# An antibody Fv against a DUF1027 protein

The target is a DUF1027 domain-containing protein from Bacillota, and the sequence used here may represent just one domain of it.

Target sequence: METISIQGKEYELITNHKNGWNPEAFRKRYSDILGKYDYIVGDWGYGQLRLKGFFSDHHPKATNDSKISYLEEYLNEYCNFGCAYFVLRCVNNKRHYTKSRKGKQRERRVYEKR

Starting Fv: VH: QVQLQQSDAELVKPGASVKISCKASGYNVQIAKLHWVKQKPEQGLEWIGYIVILFGATKYNEKFKGKATLTADKSSSTAYMQLNSLTSEDSAVYFCKMGGAGYWGQGTTLTVSS VL: DIVMTQSQKFMSTSLGNRVSVTCKASQNVGSLLAWFQQKPGQSPKTLIYSASSRQSGVPDRFTGSGSGTDFTLTINNVQSEDLAEYFCQQGYEPPLTFGGGTKLEIK

In silico complex, binder last:
């Protein structure tokens, strides 16, 4: 499994949709504010790489809009249909949050959510 | 919270064009998909397409290509839909709709009278 | 295009009853289905997204279920304000098609 290290965080590439993974672009777009999340999703929906952080579903700070099970809805709401994207998972050895819950697997989504 | 304010009802003659506006305010309104929906009595709801205000990116239902043109003005956070070559079949209520928290505009009634 | 079918155009029920509005997709749409409520003279309002997730502010007597091709909106303890038309819409693949609607009358 491909990995990347940045600013003391290690990430595992768990999804590479339509070859969206570009480690050089990721490093350029990375911000330290993303380090608090369990996942980072990058998409190319509108020509430039955009990054968004997600929490594991059981994380105390997770909301309906920031938990990883919302990913399909996020892509369908904010990304052009069929766009390239990738998903990174933080794999740090010292964790102080609740383990990611095995939630239901969601299909790719394309309807509007409020 | 998101608010969508549409332009007033229109009464027009066949063959004319009309431009309906939808002013969006609130969180993330310029980077989310803003959809247009047509509703005729007894014929239900039809998805016309979407625009992303910040980027001007569009997607159309093939049925409405050539009939509808979607544009946006990011400085005023306003989306526009122009309908061309109007016929009585274009008489309907038109809604703009933002994804996420389920926000719909109030609707714009178009009456094409011959 | 994905065809969304709501086989019942009209339903009638009494206060306090349970009703189920059905929606069938012509192909698998996963969980990418929304339910809307439209009261006479008003804009639609989102009730359910992602097949079963309730929108903020929607009473818990509204529940959504199903995945793939068969979806159900269930209204428990029907109230007088539930007089409306109910639509499903698939969000899986453009064009993002709607069901034909189900009008609920309260008696």

The site on the target centers on a helical stretch bearing Glu72, Glu73, Asn76, Glu77 and Tyr78. Loops supply Cys79, Asn80 and Phe81, together with Tyr46. Antibody residues are marked heavy or light and numbered sequentially along each chain; residues without a chain name belong to the target. All structures and binding outcomes described here come from computation, not from measurement.

Each variant is built on the best design so far, called the template, and compared with it.

## 1. Heavy Ile31 to Met, light Ser56 to Asp, light Gly91 to Lys

Together these substitutions are predicted to improve binding. Light Gly91 only grazes Asn76 and Phe81, whereas the lysine forms salt bridges with Glu73 and Glu77 and a backbone hydrogen bond to Asn76. Light Asp56 gains a hydrogen bond to Asn64, and heavy Met31 lies against Tyr78 as the isoleucine does. The pose shifts, and heavy Tyr50 loses its hydrogen bond to Asn80.

A positive charge between glutamates one helical turn apart is a plausible source of the gain, although its contribution is not isolated. All three substitutions enter the template.

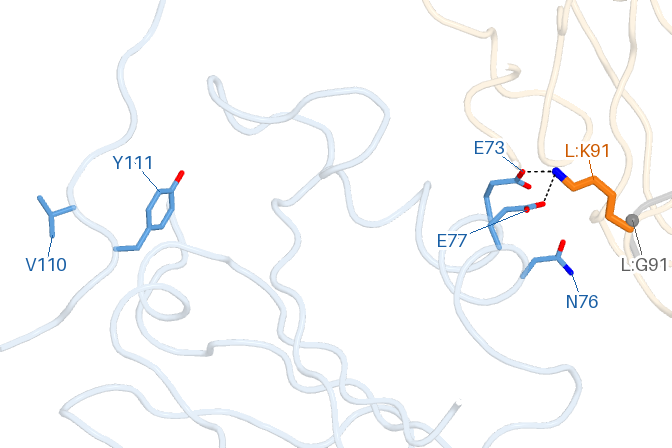
Light Gly91 to Lys near target Glu73, Asn76 and Glu77, with the old residue gray, the new one orange and the target's residues blue. Only one of the repeated predictions is pictured each time, with dashes for its possible hydrogen bonds; some don't hold up in repeat predictions, and the text doesn't count them.

## 2. Heavy Gly99 to Tyr, light Lys91 to Thr

Predicted affinity falls. The threonine hydrogen-bonds to Asn76 but cannot form the lysine's salt bridges. New hydrogen bonds, from the backbone of heavy Tyr99 to Glu77 and from light Ser31 to Glu72, apparently do not compensate. The template is kept.

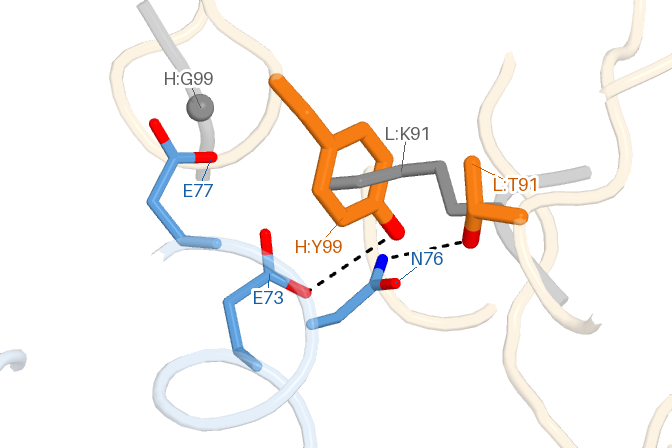
Light Lys91 to Thr and heavy Gly99 to Tyr, with target Glu73, Asn76 and Glu77.

## 3. Light Ser31 to Ala, light Leu96 to Phe

This pair is strongly disfavored by the calculation and is dropped. The serine has only a marginal contact with Glu72 to lose. The leucine, however, rests against Phe81, and the phenylalanine makes no lasting contact. Heavy Met31, heavy Tyr50 and light Leu32 also lose their packing, which suggests that the larger ring disturbs the surrounding fit.

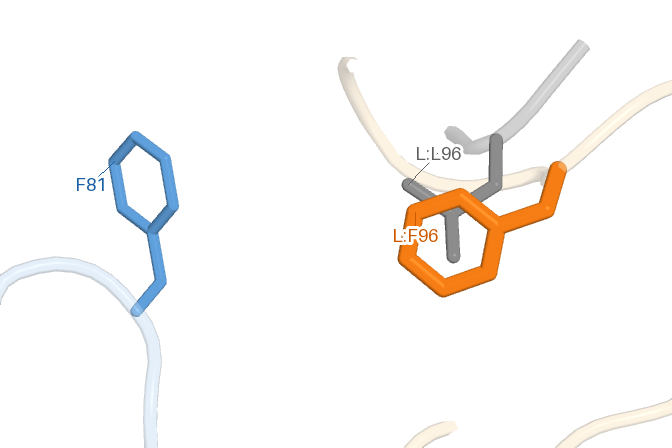
Light Leu96 to Phe, with target Phe81.

## 4. Light Lys91 to Pro, light Leu96 to Phe

The variant scores far below the template. It cannot be placed reliably on the target, so its contacts are unknown. Proline removes the charge that pairs with Glu73 and Glu77 and may distort the third light-chain loop, while the leucine beside Phe81 is again replaced.

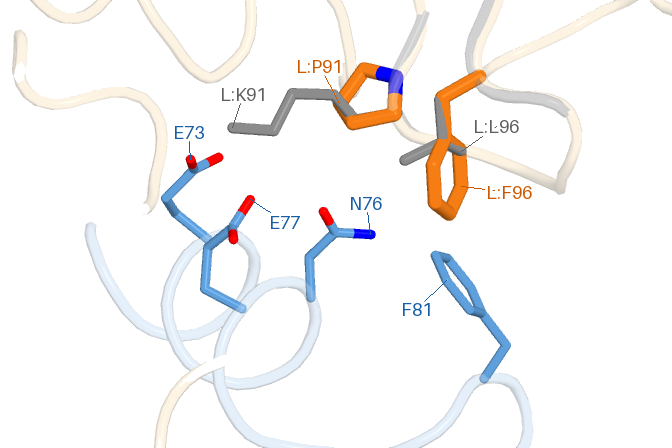
Light Lys91 to Pro and Leu96 to Phe, overlaid on the template's pose, with target Glu73, Asn76, Glu77 and Phe81.

## 5. Light Pro94 to Leu

This single substitution is predicted to impair binding severely and is not retained. The proline sits against Phe81, but the leucine does not. Heavy Tyr50 and light Leu96 also leave that ring, and light Ser50 loses its hydrogen bond to Glu73. Hydrophobicity alone seems insufficient here; proline probably holds the loop in a shape that accommodates Phe81.

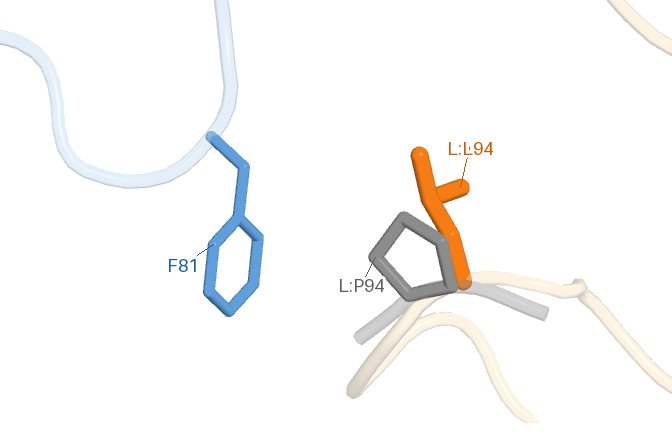
Light Pro94 to Leu, with target Phe81.

## 6. Heavy Phe55 to Tyr

Predicted affinity rises, and heavy Tyr55 joins the template. Both rings lie against Tyr46, and no new hydrogen bond appears, so the contacts do not explain the gain. The hydroxyl may simply suit a partly exposed position.

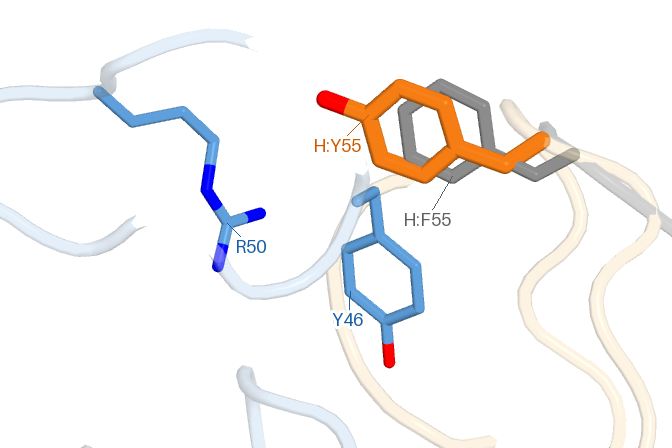
Heavy Phe55 to Tyr, with target Tyr46 and Arg50.

## 7. Heavy Asn28 to Glu, light Ser31 to Asn, light Lys91 to Phe

The combination is predicted to be strongly deleterious, and the template stands. The first two positions remain at the fringe of the interface, near Tyr78 and Glu72 respectively. Light Phe91 touches Asn76 but forfeits the salt bridges, and heavy His35 loses a hydrogen bond to Glu77. Heavy Ala101 gains a backbone hydrogen bond to Glu73, presumably a poor exchange for charge pairing.

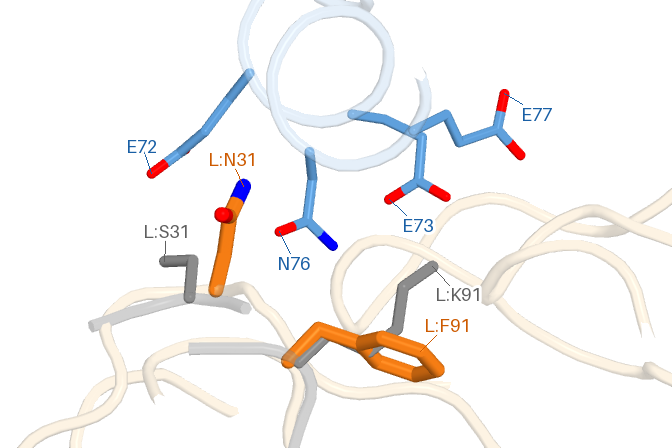
Light Lys91 to Phe and Ser31 to Asn, with target Glu72, Glu73, Asn76 and Glu77.

## 8. Light Lys91 to Trp, light Leu96 to Ala

Predicted affinity falls steeply, and neither substitution is kept. No dependable model of the complex emerges. By inference, a bulky neutral indole is ill suited to the glutamates, and alanine may be too short to reach Phe81.

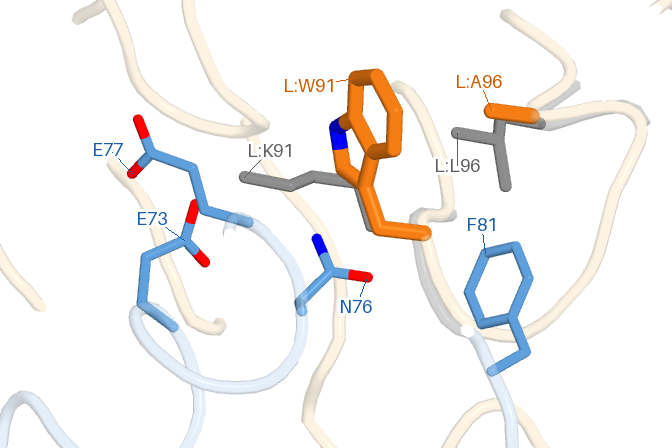
Light Lys91 to Trp and Leu96 to Ala, with target Glu73, Asn76, Glu77 and Phe81.

## 9. Heavy Ala32 to Val, heavy Lys33 to Arg, light Asp56 to Ser

This variant scores far below the template. Heavy Val32 keeps Tyr78 and also touches Glu77. Heavy Arg33 preserves the hydrogen bonds to the backbone of Asn76, Glu77 and Cys79 and extends to Phe81. The evident loss is the bond to Asn64 when light Asp56 reverts to serine.

That loss may matter, or the larger heavy-chain residues may introduce strain; the contacts alone do not account for so large a decline.

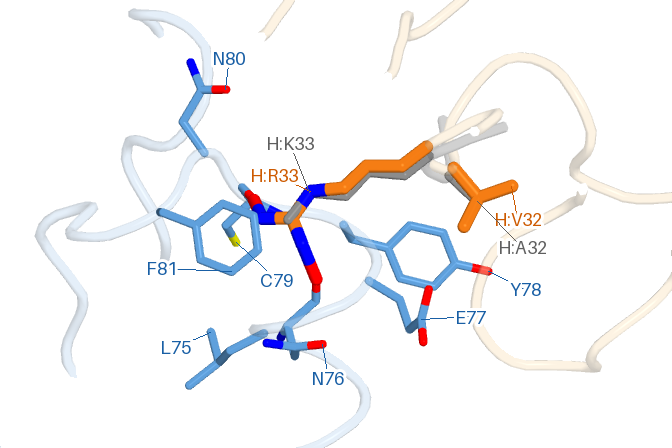
Heavy Lys33 to Arg and Ala32 to Val, with the target segment from Leu75 to Phe81.

## 10. Heavy Asn28 to Ser, light Ser50 to Thr

The pair is favored by the calculation. Light Thr50 retains the serine's hydrogen bond to Glu73 and adds contact with Glu72, plausibly through its extra methyl group. Heavy Ser28 gives up only a glancing approach to Tyr78. Either substitution could contribute, and both pass into the template.

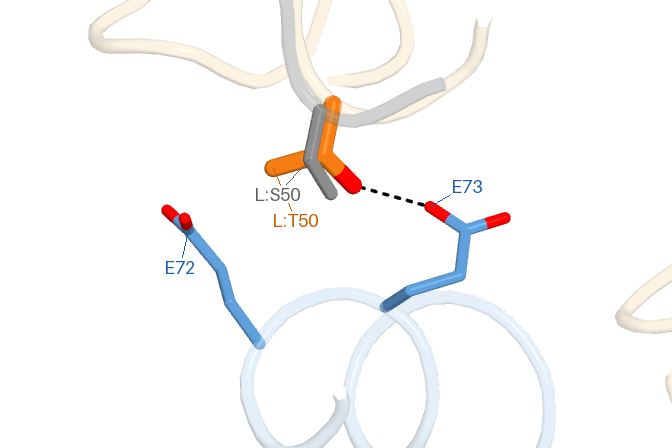
Light Ser50 to Thr, with target Glu72 and Glu73.

## 11. Heavy Ser28 to Thr, light Gln55 to Asn, light Lys91 to Ala

These substitutions are predicted to impair binding greatly and are discarded. Heavy Thr28 merely brushes Tyr78, and light position 55 has no stable contact in either form. The alanine is the likeliest cause, since it removes the salt bridges and the bond to Asn76.

The losses extend to the other chain: heavy Met31 parts from Arg50, and heavy His35 and Gly100 lose their hydrogen bonds to target Glu77 and Tyr70 respectively. Heavy Ala101 again gains a backbone bond to Glu73.

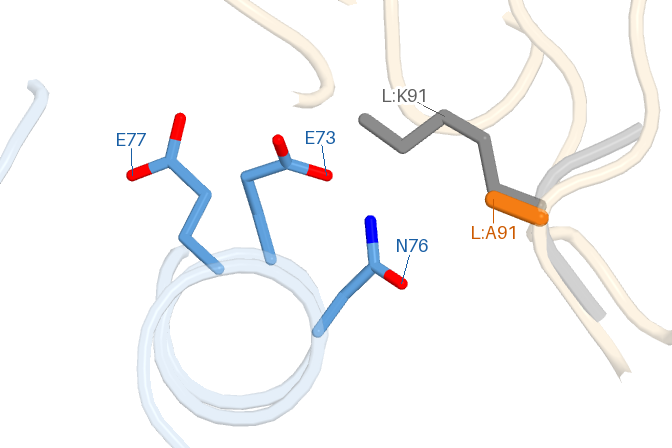
Light Lys91 to Ala, with target Glu73, Asn76 and Glu77.

## 12. Heavy Gly56 to Asp, light Glu93 to Ser

The pair is predicted to be roughly neutral. Neither position engages the target consistently before or after substitution, which fits the result. The template is unchanged.

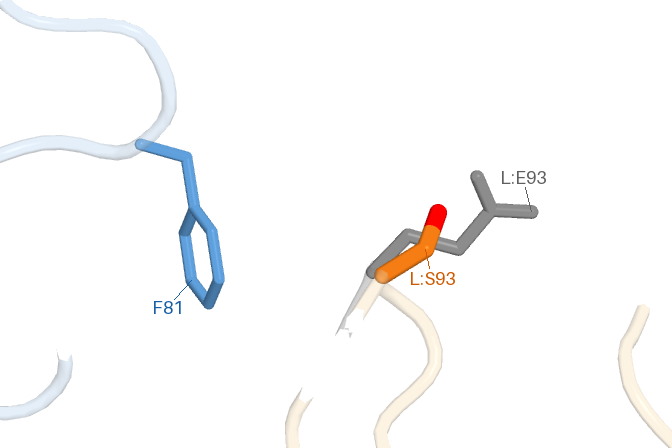
Light Glu93 to Ser, with target Phe81.

## 13. Light Lys91 to Leu, light Glu93 to Ser

Predicted affinity falls far below that of the template. Leucine offers an aliphatic chain without a charge and only skims Asn76 and Phe81. The salt bridges disappear, along with the same heavy-chain contacts lost in variant 11, although heavy Ser28 now meets Tyr78. Light Ser93 remains out of contact and is tolerated in variant 12, so the evidence points to loss of the lysine.

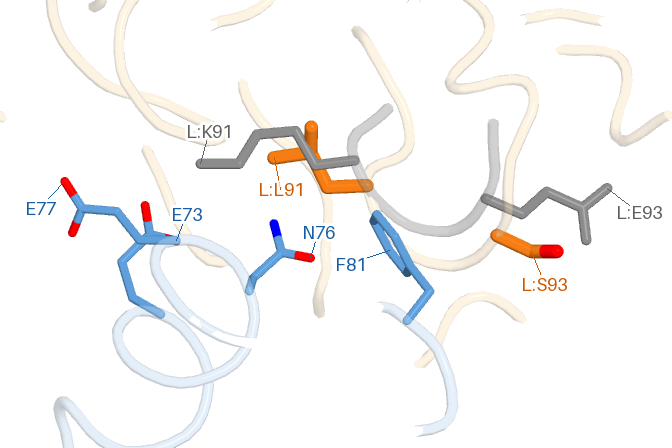
Light Lys91 to Leu and Glu93 to Ser, with target Glu73, Asn76, Glu77 and Phe81.

## 14. Heavy Tyr50 to Lys, heavy Lys97 to Gly

The calculation strongly disfavors this variant and gives it no trustworthy pose. In the template, which is retained, heavy Tyr50 lies against Phe81 and has recovered its hydrogen bond to Asn80. A flexible lysine is unlikely to fill both roles. Heavy Lys97 scarcely reaches Glu77, but glycine there could loosen the base of the third heavy-chain loop.

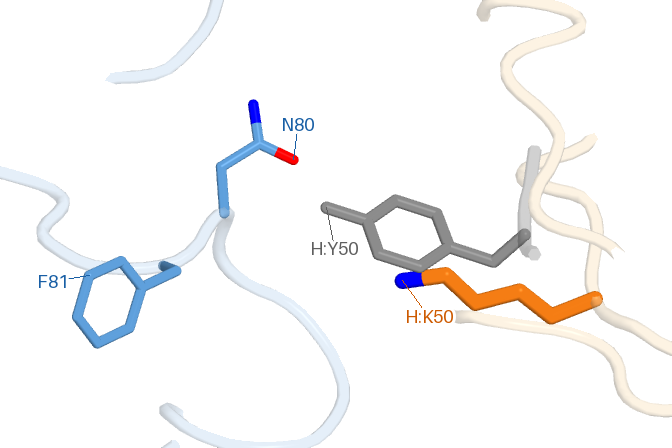
Heavy Tyr50 to Lys, with target Asn80 and Phe81.

## 15. Heavy Tyr50 to Ile, light Leu32 to Ile

The two substitutions are predicted to be deleterious and are not adopted. Heavy Ile50 still touches Phe81 but has no hydroxyl for Asn80. Light Ile32 keeps Glu72 and loses Asn76, perhaps because it branches closer to the backbone. Light Lys91 retains its salt bridges but loses its other contacts with Asn76 and Glu77. New packing by heavy Lys33 and heavy Lys59 apparently does not make up the difference.

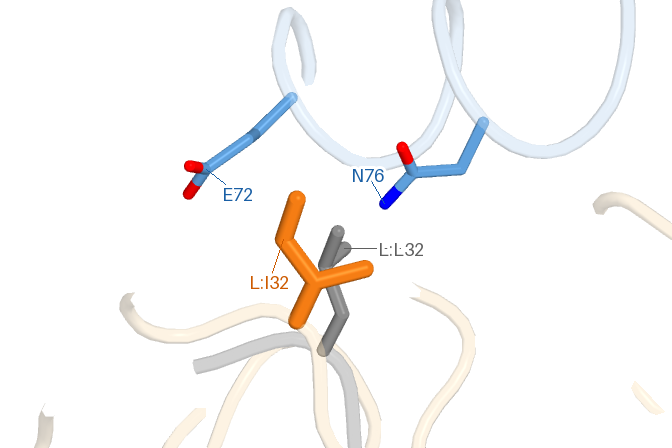
Light Leu32 to Ile, with target Glu72 and Asn76.

## The resulting design

Variant 10 is the best overall. It scores far above the starting Fv, and its interface is modelled with confidence. It carries Ser28, Met31 and Tyr55 in the heavy chain, and Thr50, Asp56 and Lys91 in the light chain.

Final Fv: VH: QVQLQQSDAELVKPGASVKISCKASGYSVQMAKLHWVKQKPEQGLEWIGYIVILYGATKYNEKFKGKATLTADKSSSTAYMQLNSLTSEDSAVYFCKMGGAGYWGQGTTLTVSS VL: DIVMTQSQKFMSTSLGNRVSVTCKASQNVGSLLAWFQQKPGQSPKTLIYTASSRQDGVPDRFTGSGSGTDFTLTINNVQSEDLAEYFCQQKYEPPLTFGGGTKLEIK

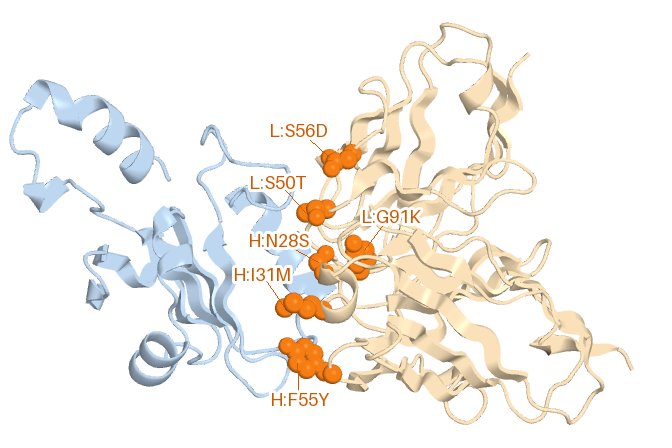
The final complex, with the target pale blue, the Fv pale orange and side chains that differ from the start as orange spheres.

## What the target asks of a binder

At the acidic helix, the predictions favor a long, positively charged side chain at light position 91, where lysine pairs with Glu73 and Glu77. Every variant with an uncharged replacement scores lower, although each also carries other substitutions. Around it, heavy Lys33 bonds to the target backbone, heavy His35 to Glu77 and light Thr50 to Glu73, while light Leu32 covers Glu72 and Asn76. Light Asp56 supplies a polar partner for Asn64.

At the target's aromatic residues, the predictions favor closely fitted nonpolar surfaces. Phe81 is met by light Pro94, light Leu96 and heavy Tyr50, which also bonds to Asn80. Tyr78 is met by heavy Met31 and heavy Ala32. Beside Tyr46, tyrosine is preferred to phenylalanine at heavy position 55.

The calculations argue against removing the charge at light position 91 or exchanging light Pro94 for leucine. With less certainty, because the substitutions come in groups, they also argue against resizing light Leu96, replacing heavy Tyr50 or enlarging heavy positions 32 and 33.